Engineer: The target is the phage head morphogenesis domain-containing protein from Candidatus Jettenia sp. AMX1, possibly just one domain of it: MADKEHKKYIQKLYKFFMENKDDRPYWQWIAIVDPSTCTQCKVLDGKVFYYNDPIWQKHLPPIHKGCRCRFRAYDHEDIKEKRLCVSKGEHYV

The starting nanobody, numbered sequentially along its chain, is: QVQLVESGGGLVQVGGSLRLSCVVSGSINDLYEIGWYRQAPGKRREMVADIESDGSTEYAGSVKGRFTISRDNAKKTSYLQMNNVKPEDTGVYYCRLPYKKTYWGQGTQVTVSS

Backbone model:
């Protein structure tokens, strides 16, 4: 039940963010980090990738059963204000 | 079209409390995030608090532990509860909604007096 609900939420979020990619193209991986969180989600937590980075095709949450990860979209001003660095997904897969 | 209307600003004594509201109107899904920003005279606008669609929150260090952001999706409203206010909290408070483009409200004035 929780996995099915989370998958539906992520699918809606992906569609919404793709509609906004021209304005908000920077997507941040957000993990719920606790002892049950997989190593991959822990490594990705907080990382920002451009919306079309291949990582989103290969590792869009949920990446396993019980995955609670999501993502957050930013514009350029958000990246500057929050002092976030844009990463390349190839460095993490 | 999306519109944001802030309310609840006013005069508050140092150490007091005030609750701000931001009402979102228009045809919009429930996936948006809402932020509260403030601008004091002669200073740039700064982030105060954000709340995402799943209820996750983020606060500026200067307000952490004193301010609480919340949202009521049924009412399309975000609240900023300001407790133990200080003179440096004086300014115009704006809500921000990044939804296809970034929307801002017109702002509500908060003045902290001794």

Analyst: All structures and changes in binding here are computed, and none is confirmed by measurement.

Engineer: Does arginine in place of the binder's Lys101 help or harm binding?

Analyst: Neither, by the prediction. Both side chains are positive, and both only graze the target's Asp23 from CDR3. The starting design remains the current lead.

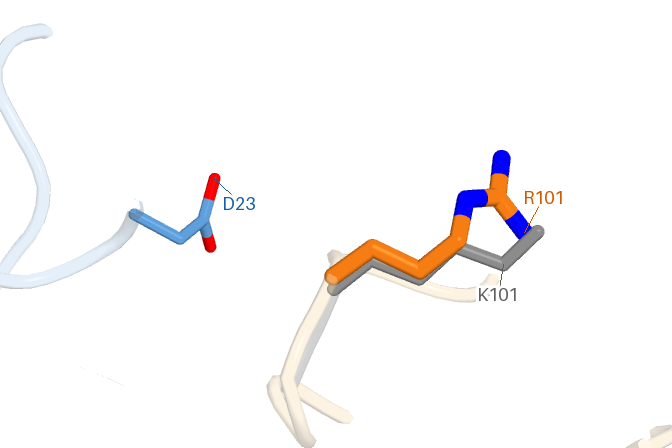
Arginine in place of Lys101 near Asp23, with the old side chain gray, the new one orange and target residues blue. Here and below, any dashes link polar atoms that lie close in one sampled model; the description keeps to bonds found in a majority of the models.

Engineer: Is aspartate in place of Glu58 an upgrade?

Analyst: More of a predicted sidegrade, so it isn't kept. In CDR2, glutamate forms salt bridges with the target's Arg72 and Lys82, while the shorter aspartate reaches only Lys82. New contacts elsewhere, including one from the binder's Glu33 to the target's Arg24, may compensate.

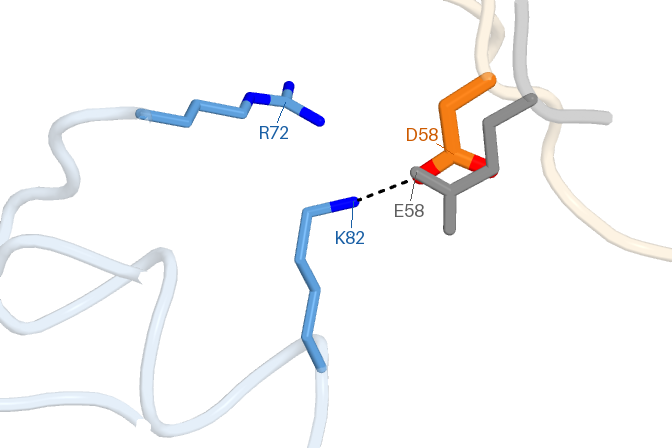
Aspartate in place of Glu58, with the target's Arg72 and Lys82.

Engineer: With asparagine in place of Asp54, does binding go down?

Analyst: No, predicted binding goes up, and this becomes the current lead. The CDR2 residue gives up its salt bridge to the target's Arg70 and only brushes that residue and Tyr9. The binder's Glu33 gains a bridge to the target's Arg24, but that also appears in the previous variant, so the contacts don't really explain the gain.

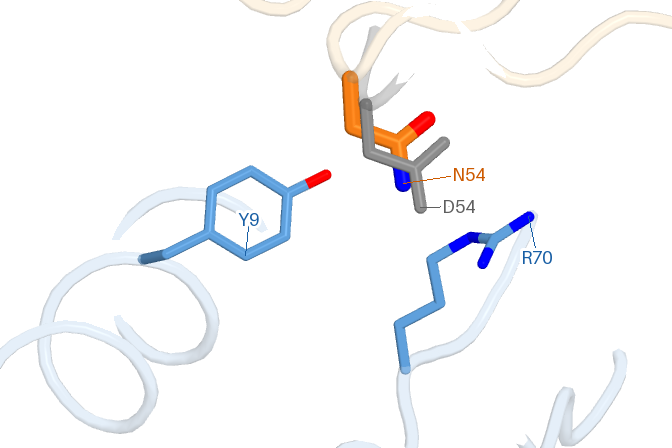
Asparagine in place of Asp54, with the target's Tyr9 and Arg70.

Engineer: Would lysine in place of Asp50 make a stronger or weaker binder?

Analyst: Much weaker in the prediction, with no reliable bound arrangement. Asp50, in CDR2, pairs with the target's Arg72, so reversing its charge probably turns attraction into repulsion.

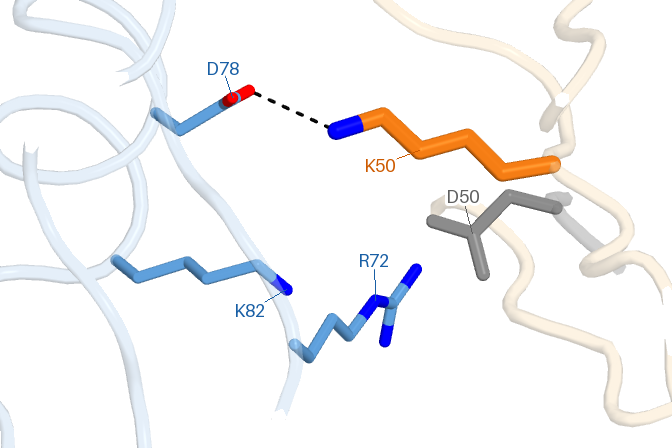
Lysine in place of Asp50, with the target's Arg72, Asp78 and Lys82.

Engineer: Take isoleucine in place of Leu31, asparagine in place of Tyr32 and serine in place of Pro98. Help or harm?

Analyst: Severe predicted harm, and no dependable complex emerges. In the current lead, CDR1's Leu31 rests against the target's helix at Lys12, Leu13 and Phe16, with Tyr32 grazing Phe16. CDR3's Pro98 lies against the target's Arg24. Disturbed nonpolar packing is plausible, but no single mutation can be blamed.

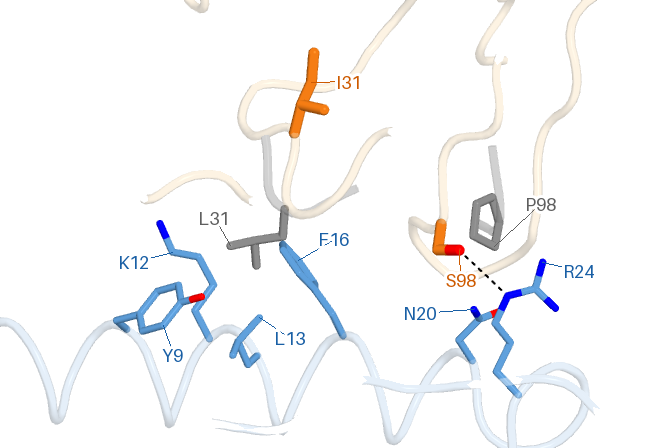
Isoleucine in place of Leu31 and serine in place of Pro98, with target residues including Leu13, Phe16 and Arg24.

Engineer: Is threonine in place of Ser56 an upgrade?

Analyst: No, a computed sidegrade, and the current lead stays. This CDR2 position trades a hydrogen bond with the target's Arg70 for packing against it, and the binder's Glu33 loses its bridge to the target's Arg24. Neither lost contact looks essential.

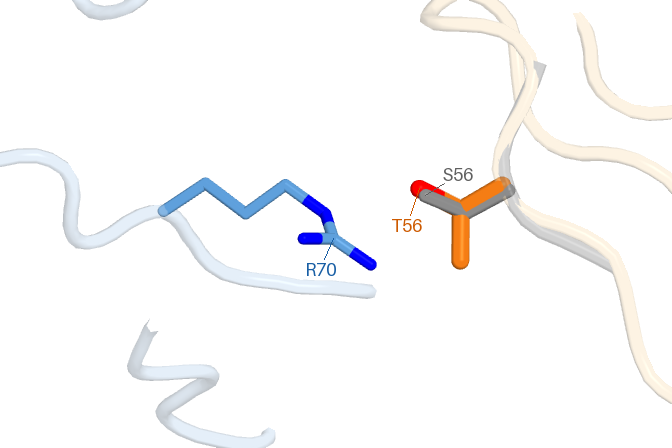
Threonine in place of Ser56, with the target's Arg70.

Engineer: Does binding drop with glycine in place of Asp50, aspartate in place of Asn54 and arginine in place of Pro98?

Analyst: Yes, it is predicted to drop. Asp54 recovers its bridge to the target's Arg70, and Arg98 pairs with the target's Asp75 and Asp78, though it crowds the like-charged Arg24. But glycine cannot hold the target's Arg72, and the binder's Glu33 and Glu52 lose bridges to Arg72 and Arg70 respectively. The new pairs apparently don't repay those losses.

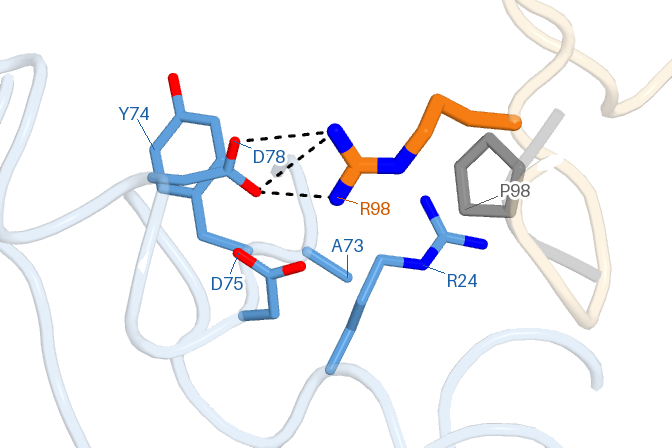
Arginine in place of Pro98, with target residues including Arg24, Asp75 and Asp78.

Engineer: Stronger or weaker with leucine in place of Asn29, arginine in place of Glu52 and arginine in place of Tyr99?

Analyst: Far weaker, as modelled, with no trustworthy placement. Asn29 in CDR1 and Tyr99 in CDR3 normally lean on the target's Phe16, while Glu52 in CDR2 pairs with its Arg70 and lies along Arg72. Another arginine there could be repelled, though that mutation isn't isolated.

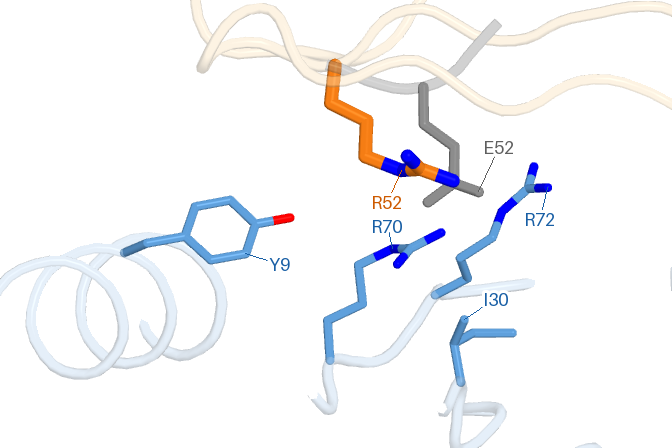
Arginine in place of Glu52, with target residues including Arg70 and Arg72.

Engineer: Do methionine in place of Glu52, alanine in place of Ser56 and methionine in place of Lys100 help or harm?

Analyst: They harm predicted binding. Met52 lies against the target's Arg70 and Arg72 without the salt bridge, and Ala56 cannot hydrogen bond to Arg70. In CDR3, a backbone hydrogen bond from position 100 to the target's Asn20 gives way to packing. Nonpolar contact seems a poor substitute for these polar links taken together.

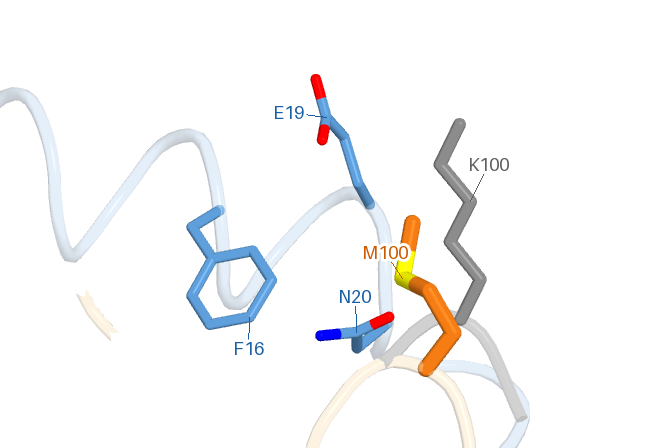
Methionine in place of Lys100, with the target's Phe16, Glu19 and Asn20.

Engineer: Are tryptophan in place of Leu31 and valine in place of Asn54 an upgrade?

Analyst: A predicted sidegrade, and neither is kept. Trp31 makes no lasting contact, but the binder's neighboring Tyr32 settles against the target's Tyr9, Leu13 and Phe16, perhaps doing leucine's job. Val54 fits against the target's Tyr9 and Arg70, which asparagine only skims.

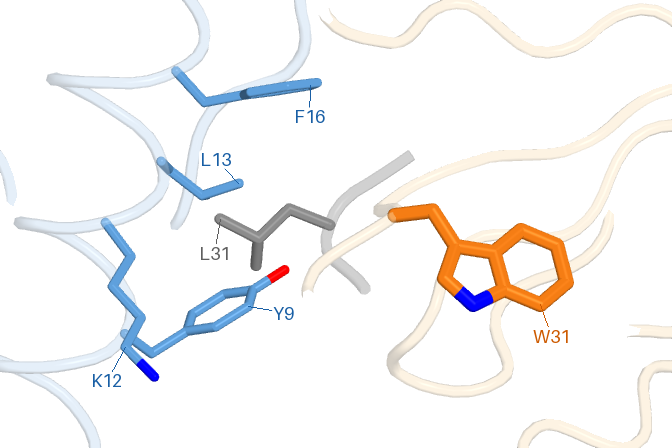
Tryptophan in place of Leu31, with the target's Tyr9, Lys12, Leu13 and Phe16.

Engineer: Does binding fall with histidine in place of Leu31, proline in place of Ser56 and valine in place of Pro98?

Analyst: Yes, computed binding falls. His31 keeps the target's Phe16 but loses Lys12 and Leu13, this time without Tyr32 stepping in. Pro56 touches the target's Arg70 without a hydrogen bond, and Val98 still meets its Arg24. The binder's Arg96 also loses its bridge to the target's Asp75. Any of these could contribute.

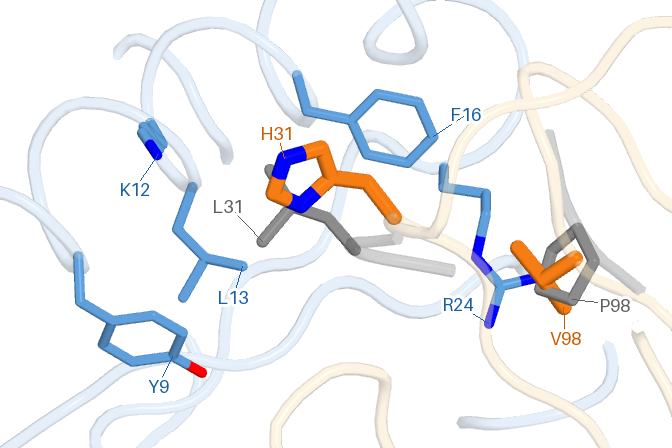
Histidine in place of Leu31 and valine in place of Pro98, with target residues including Leu13, Phe16 and Arg24.

Engineer: Would glutamine in place of Leu31, arginine in place of Glu58 and threonine in place of Tyr99 bind more strongly or weakly?

Analyst: Much more weakly, by prediction, and no convincing complex forms. Two side chains covering the target's Phe16 become more polar or smaller, and a positive charge replaces the partner of its Arg72 and Lys82. Either could be costly.

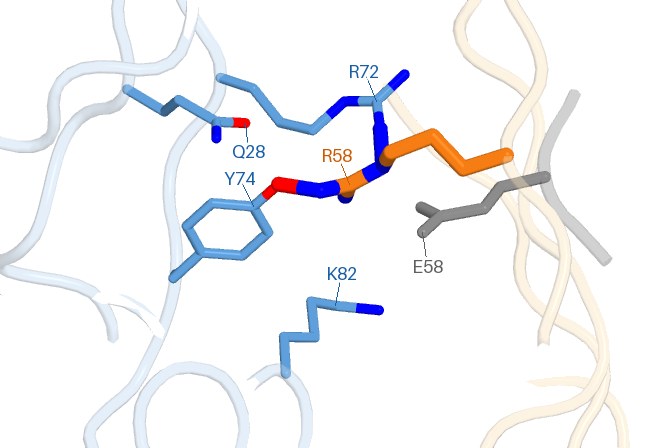
Arginine in place of Glu58, with target residues including Arg72 and Lys82.

Engineer: Do leucine in place of Glu33 and histidine in place of Glu52 help or harm?

Analyst: They do great predicted harm, leaving the binder's position uncertain. Glu33, in CDR1, bridges the target's Arg24 and Arg72, and Glu52 bridges its Arg70. Removing both acids probably leaves these arginines short of countercharge.

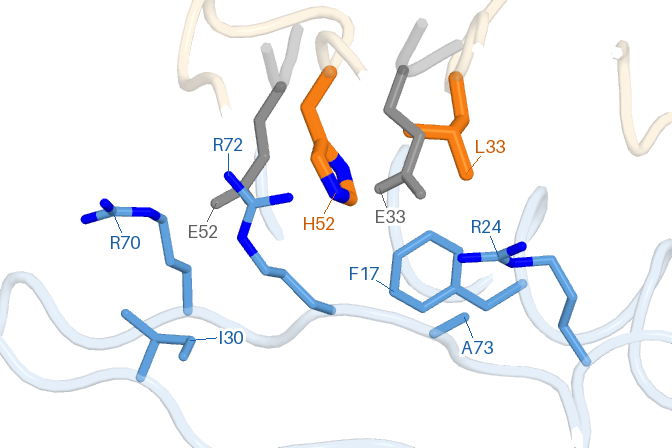
Leucine in place of Glu33 and histidine in place of Glu52, with target residues including Arg24, Arg70 and Arg72.

Engineer: Is it an upgrade to have aspartate in place of Glu58, alanine in place of Pro98 and arginine in place of Lys101?

Analyst: Yes, a predicted upgrade, and all three enter the current lead. Asp58 keeps the target's Lys82 but not Arg72, Ala98 retains contact with its Arg24, and Arg101 skims its Asn20 and Asp23. The binder's Lys100 trades its backbone bond to the target's Asn20 for packing on Phe16 and a bridge to Glu19. Alanine may let CDR3 settle differently, since the other two mutations are each neutral on the starting design, but it is never tried alone.

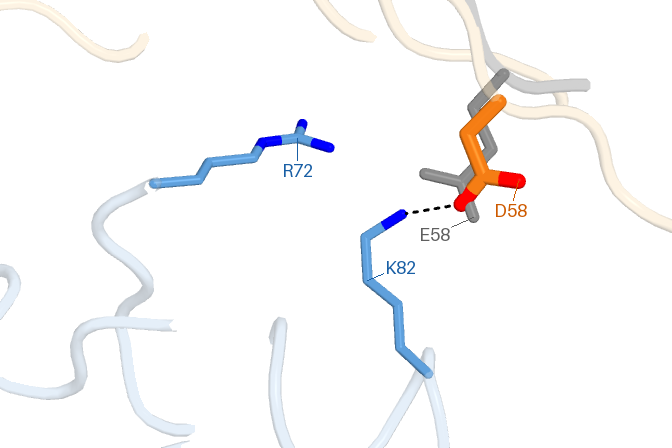
Aspartate in place of Glu58, with the target's Arg72 and Lys82.

Engineer: With glutamine in place of Asp50, does binding go down?

Analyst: Yes, sharply in the prediction. Asp50 now bridges the target's Arg72 and Lys82, whereas glutamine offers only a hydrogen bond to Arg72. The binder's framework residue Met47 also loses its backbone bond to the target's Glu81. As with lysine, the missing negative charge is a likely cause.

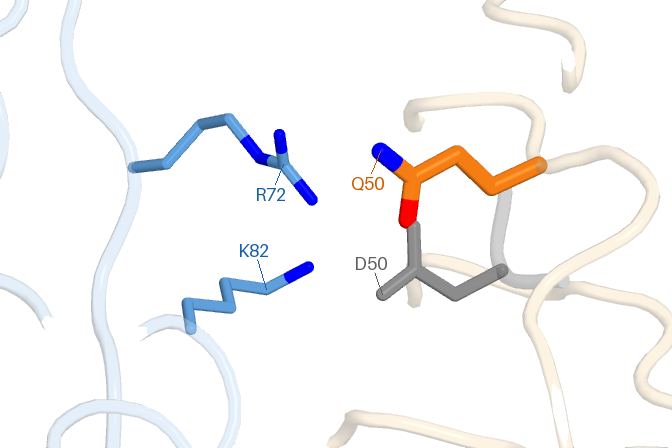
Glutamine in place of Asp50, with the target's Arg72 and Lys82.

Engineer: Stronger or weaker with methionine in place of Ser53, tryptophan in place of Asp58 and phenylalanine in place of Arg96?

Analyst: Far weaker, as computed, with no credible docking. Ser53 in CDR2 only brushes the target's Tyr9 and Leu13, but Asp58 pairs with its Lys82, and CDR3's Arg96 with its Asp75 and Asp78. Aromatic rings cannot supply those salt bridges, which may account for the loss.

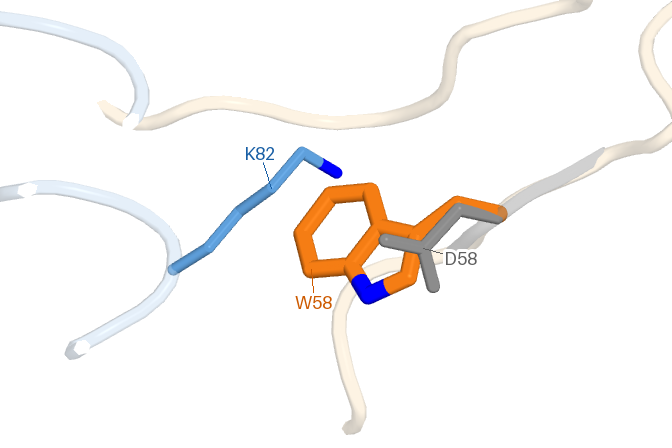
Tryptophan in place of Asp58, overlaid on the current lead's pose, with the target's Lys82.

Engineer: Does serine in place of Asp50 help or harm?

Analyst: It harms predicted binding, though less than glutamine. Serine likewise replaces the salt bridges with a hydrogen bond to the target's Arg72. Here, however, the binder's Asp58 picks up a bridge to Arg72, possibly softening the loss.

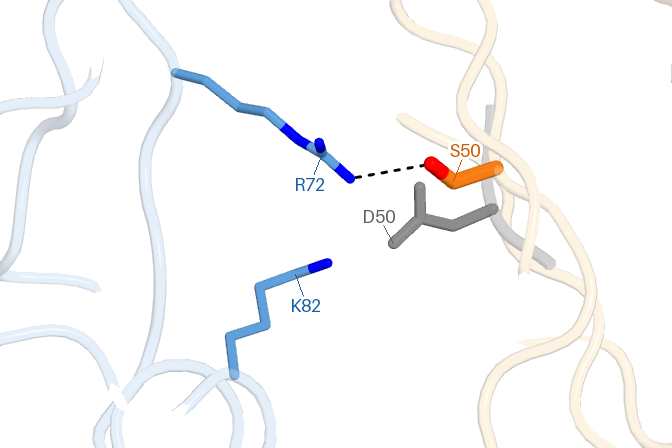
Serine in place of Asp50, with the target's Arg72 and Lys82.

Engineer: Are proline in place of Thr57 and tryptophan in place of Arg101 an upgrade?

Analyst: Yes, a modelled upgrade, and both join the current lead. Tryptophan lies against the target's Asp23, which arginine only grazes, and the binder's Tyr99 gains a backbone hydrogen bond to the target's Asn20, although Glu52 loses a bridge to the target's Arg72. Neither residue at 57 holds a contact, but proline might stiffen CDR2. The credit can't be divided.

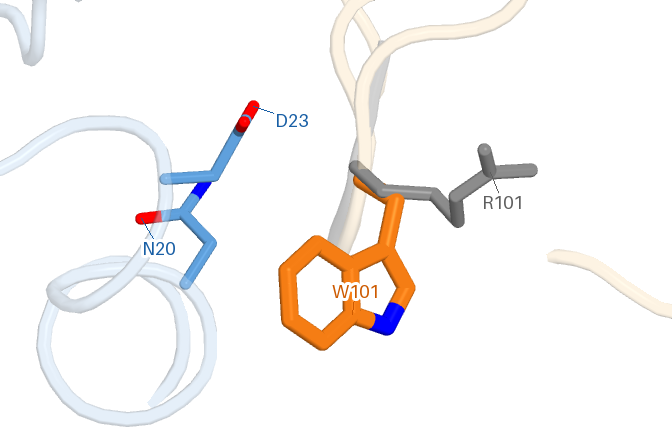
Tryptophan in place of Arg101, with the target's Asn20 and Asp23.

Engineer: Does binding decline with leucine in place of Glu52 and lysine in place of Thr102?

Analyst: Yes, predicted binding declines steeply, with no dependable fit, so the current lead stands. Leucine cannot pair with the target's Arg70, and lysine removes the CDR3 threonine that hydrogen bonds to its Asp23. Every variant replacing Glu52 fares worse, though each carries other mutations too.

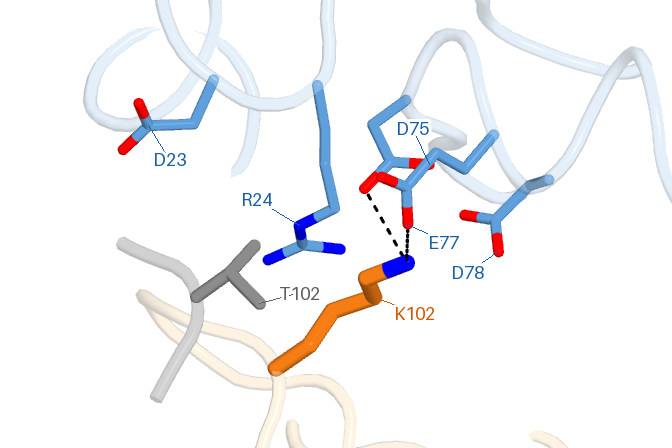
Lysine in place of Thr102, with target residues including Asp23, Arg24 and Asp75.

Engineer: Which design is best overall?

Analyst: The one carrying Asn54, Pro57, Asp58, Ala98 and Trp101. It is predicted to bind far better than the start, with moderate confidence in the interface: QVQLVESGGGLVQVGGSLRLSCVVSGSINDLYEIGWYRQAPGKRREMVADIESNGSPDYAGSVKGRFTISRDNAKKTSYLQMNNVKPEDTGVYYCRLAYKWTYWGQGTQVTVSS

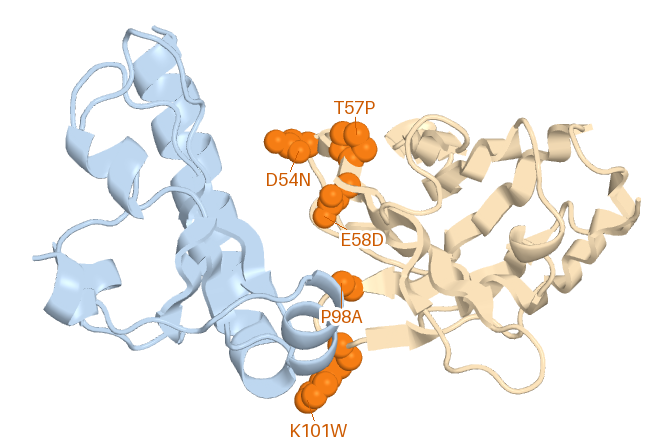
The whole final complex, with the target pale blue, the binder pale orange and side chains that differ from the start as orange spheres.

Engineer: What does this target want from a binder?

Analyst: The predictions favor acidic side chains at binder positions 33, 50, 52 and 58, facing the target's Arg24, Arg70, Arg72 and Lys82. Aspartate at 50 has the clearest support, while 58 accepts either acid. More charge isn't always better, since asparagine outperforms aspartate at 54.

With less direct evidence, they favor keeping the binder's Arg96 opposite the target's Asp75 and Asp78, and covering the target's Phe16 with the binder's Leu31, Tyr99 and Lys100, the last also reaching Glu19. The best design adds a small side chain at 98, proline at 57, and an aromatic ring at 101 beside Thr102, those last two meeting the target's Asp23.

They argue against neutralizing or reversing the acidic cluster, and against stripping nonpolar cover from the target's helix unless a neighboring side chain takes over.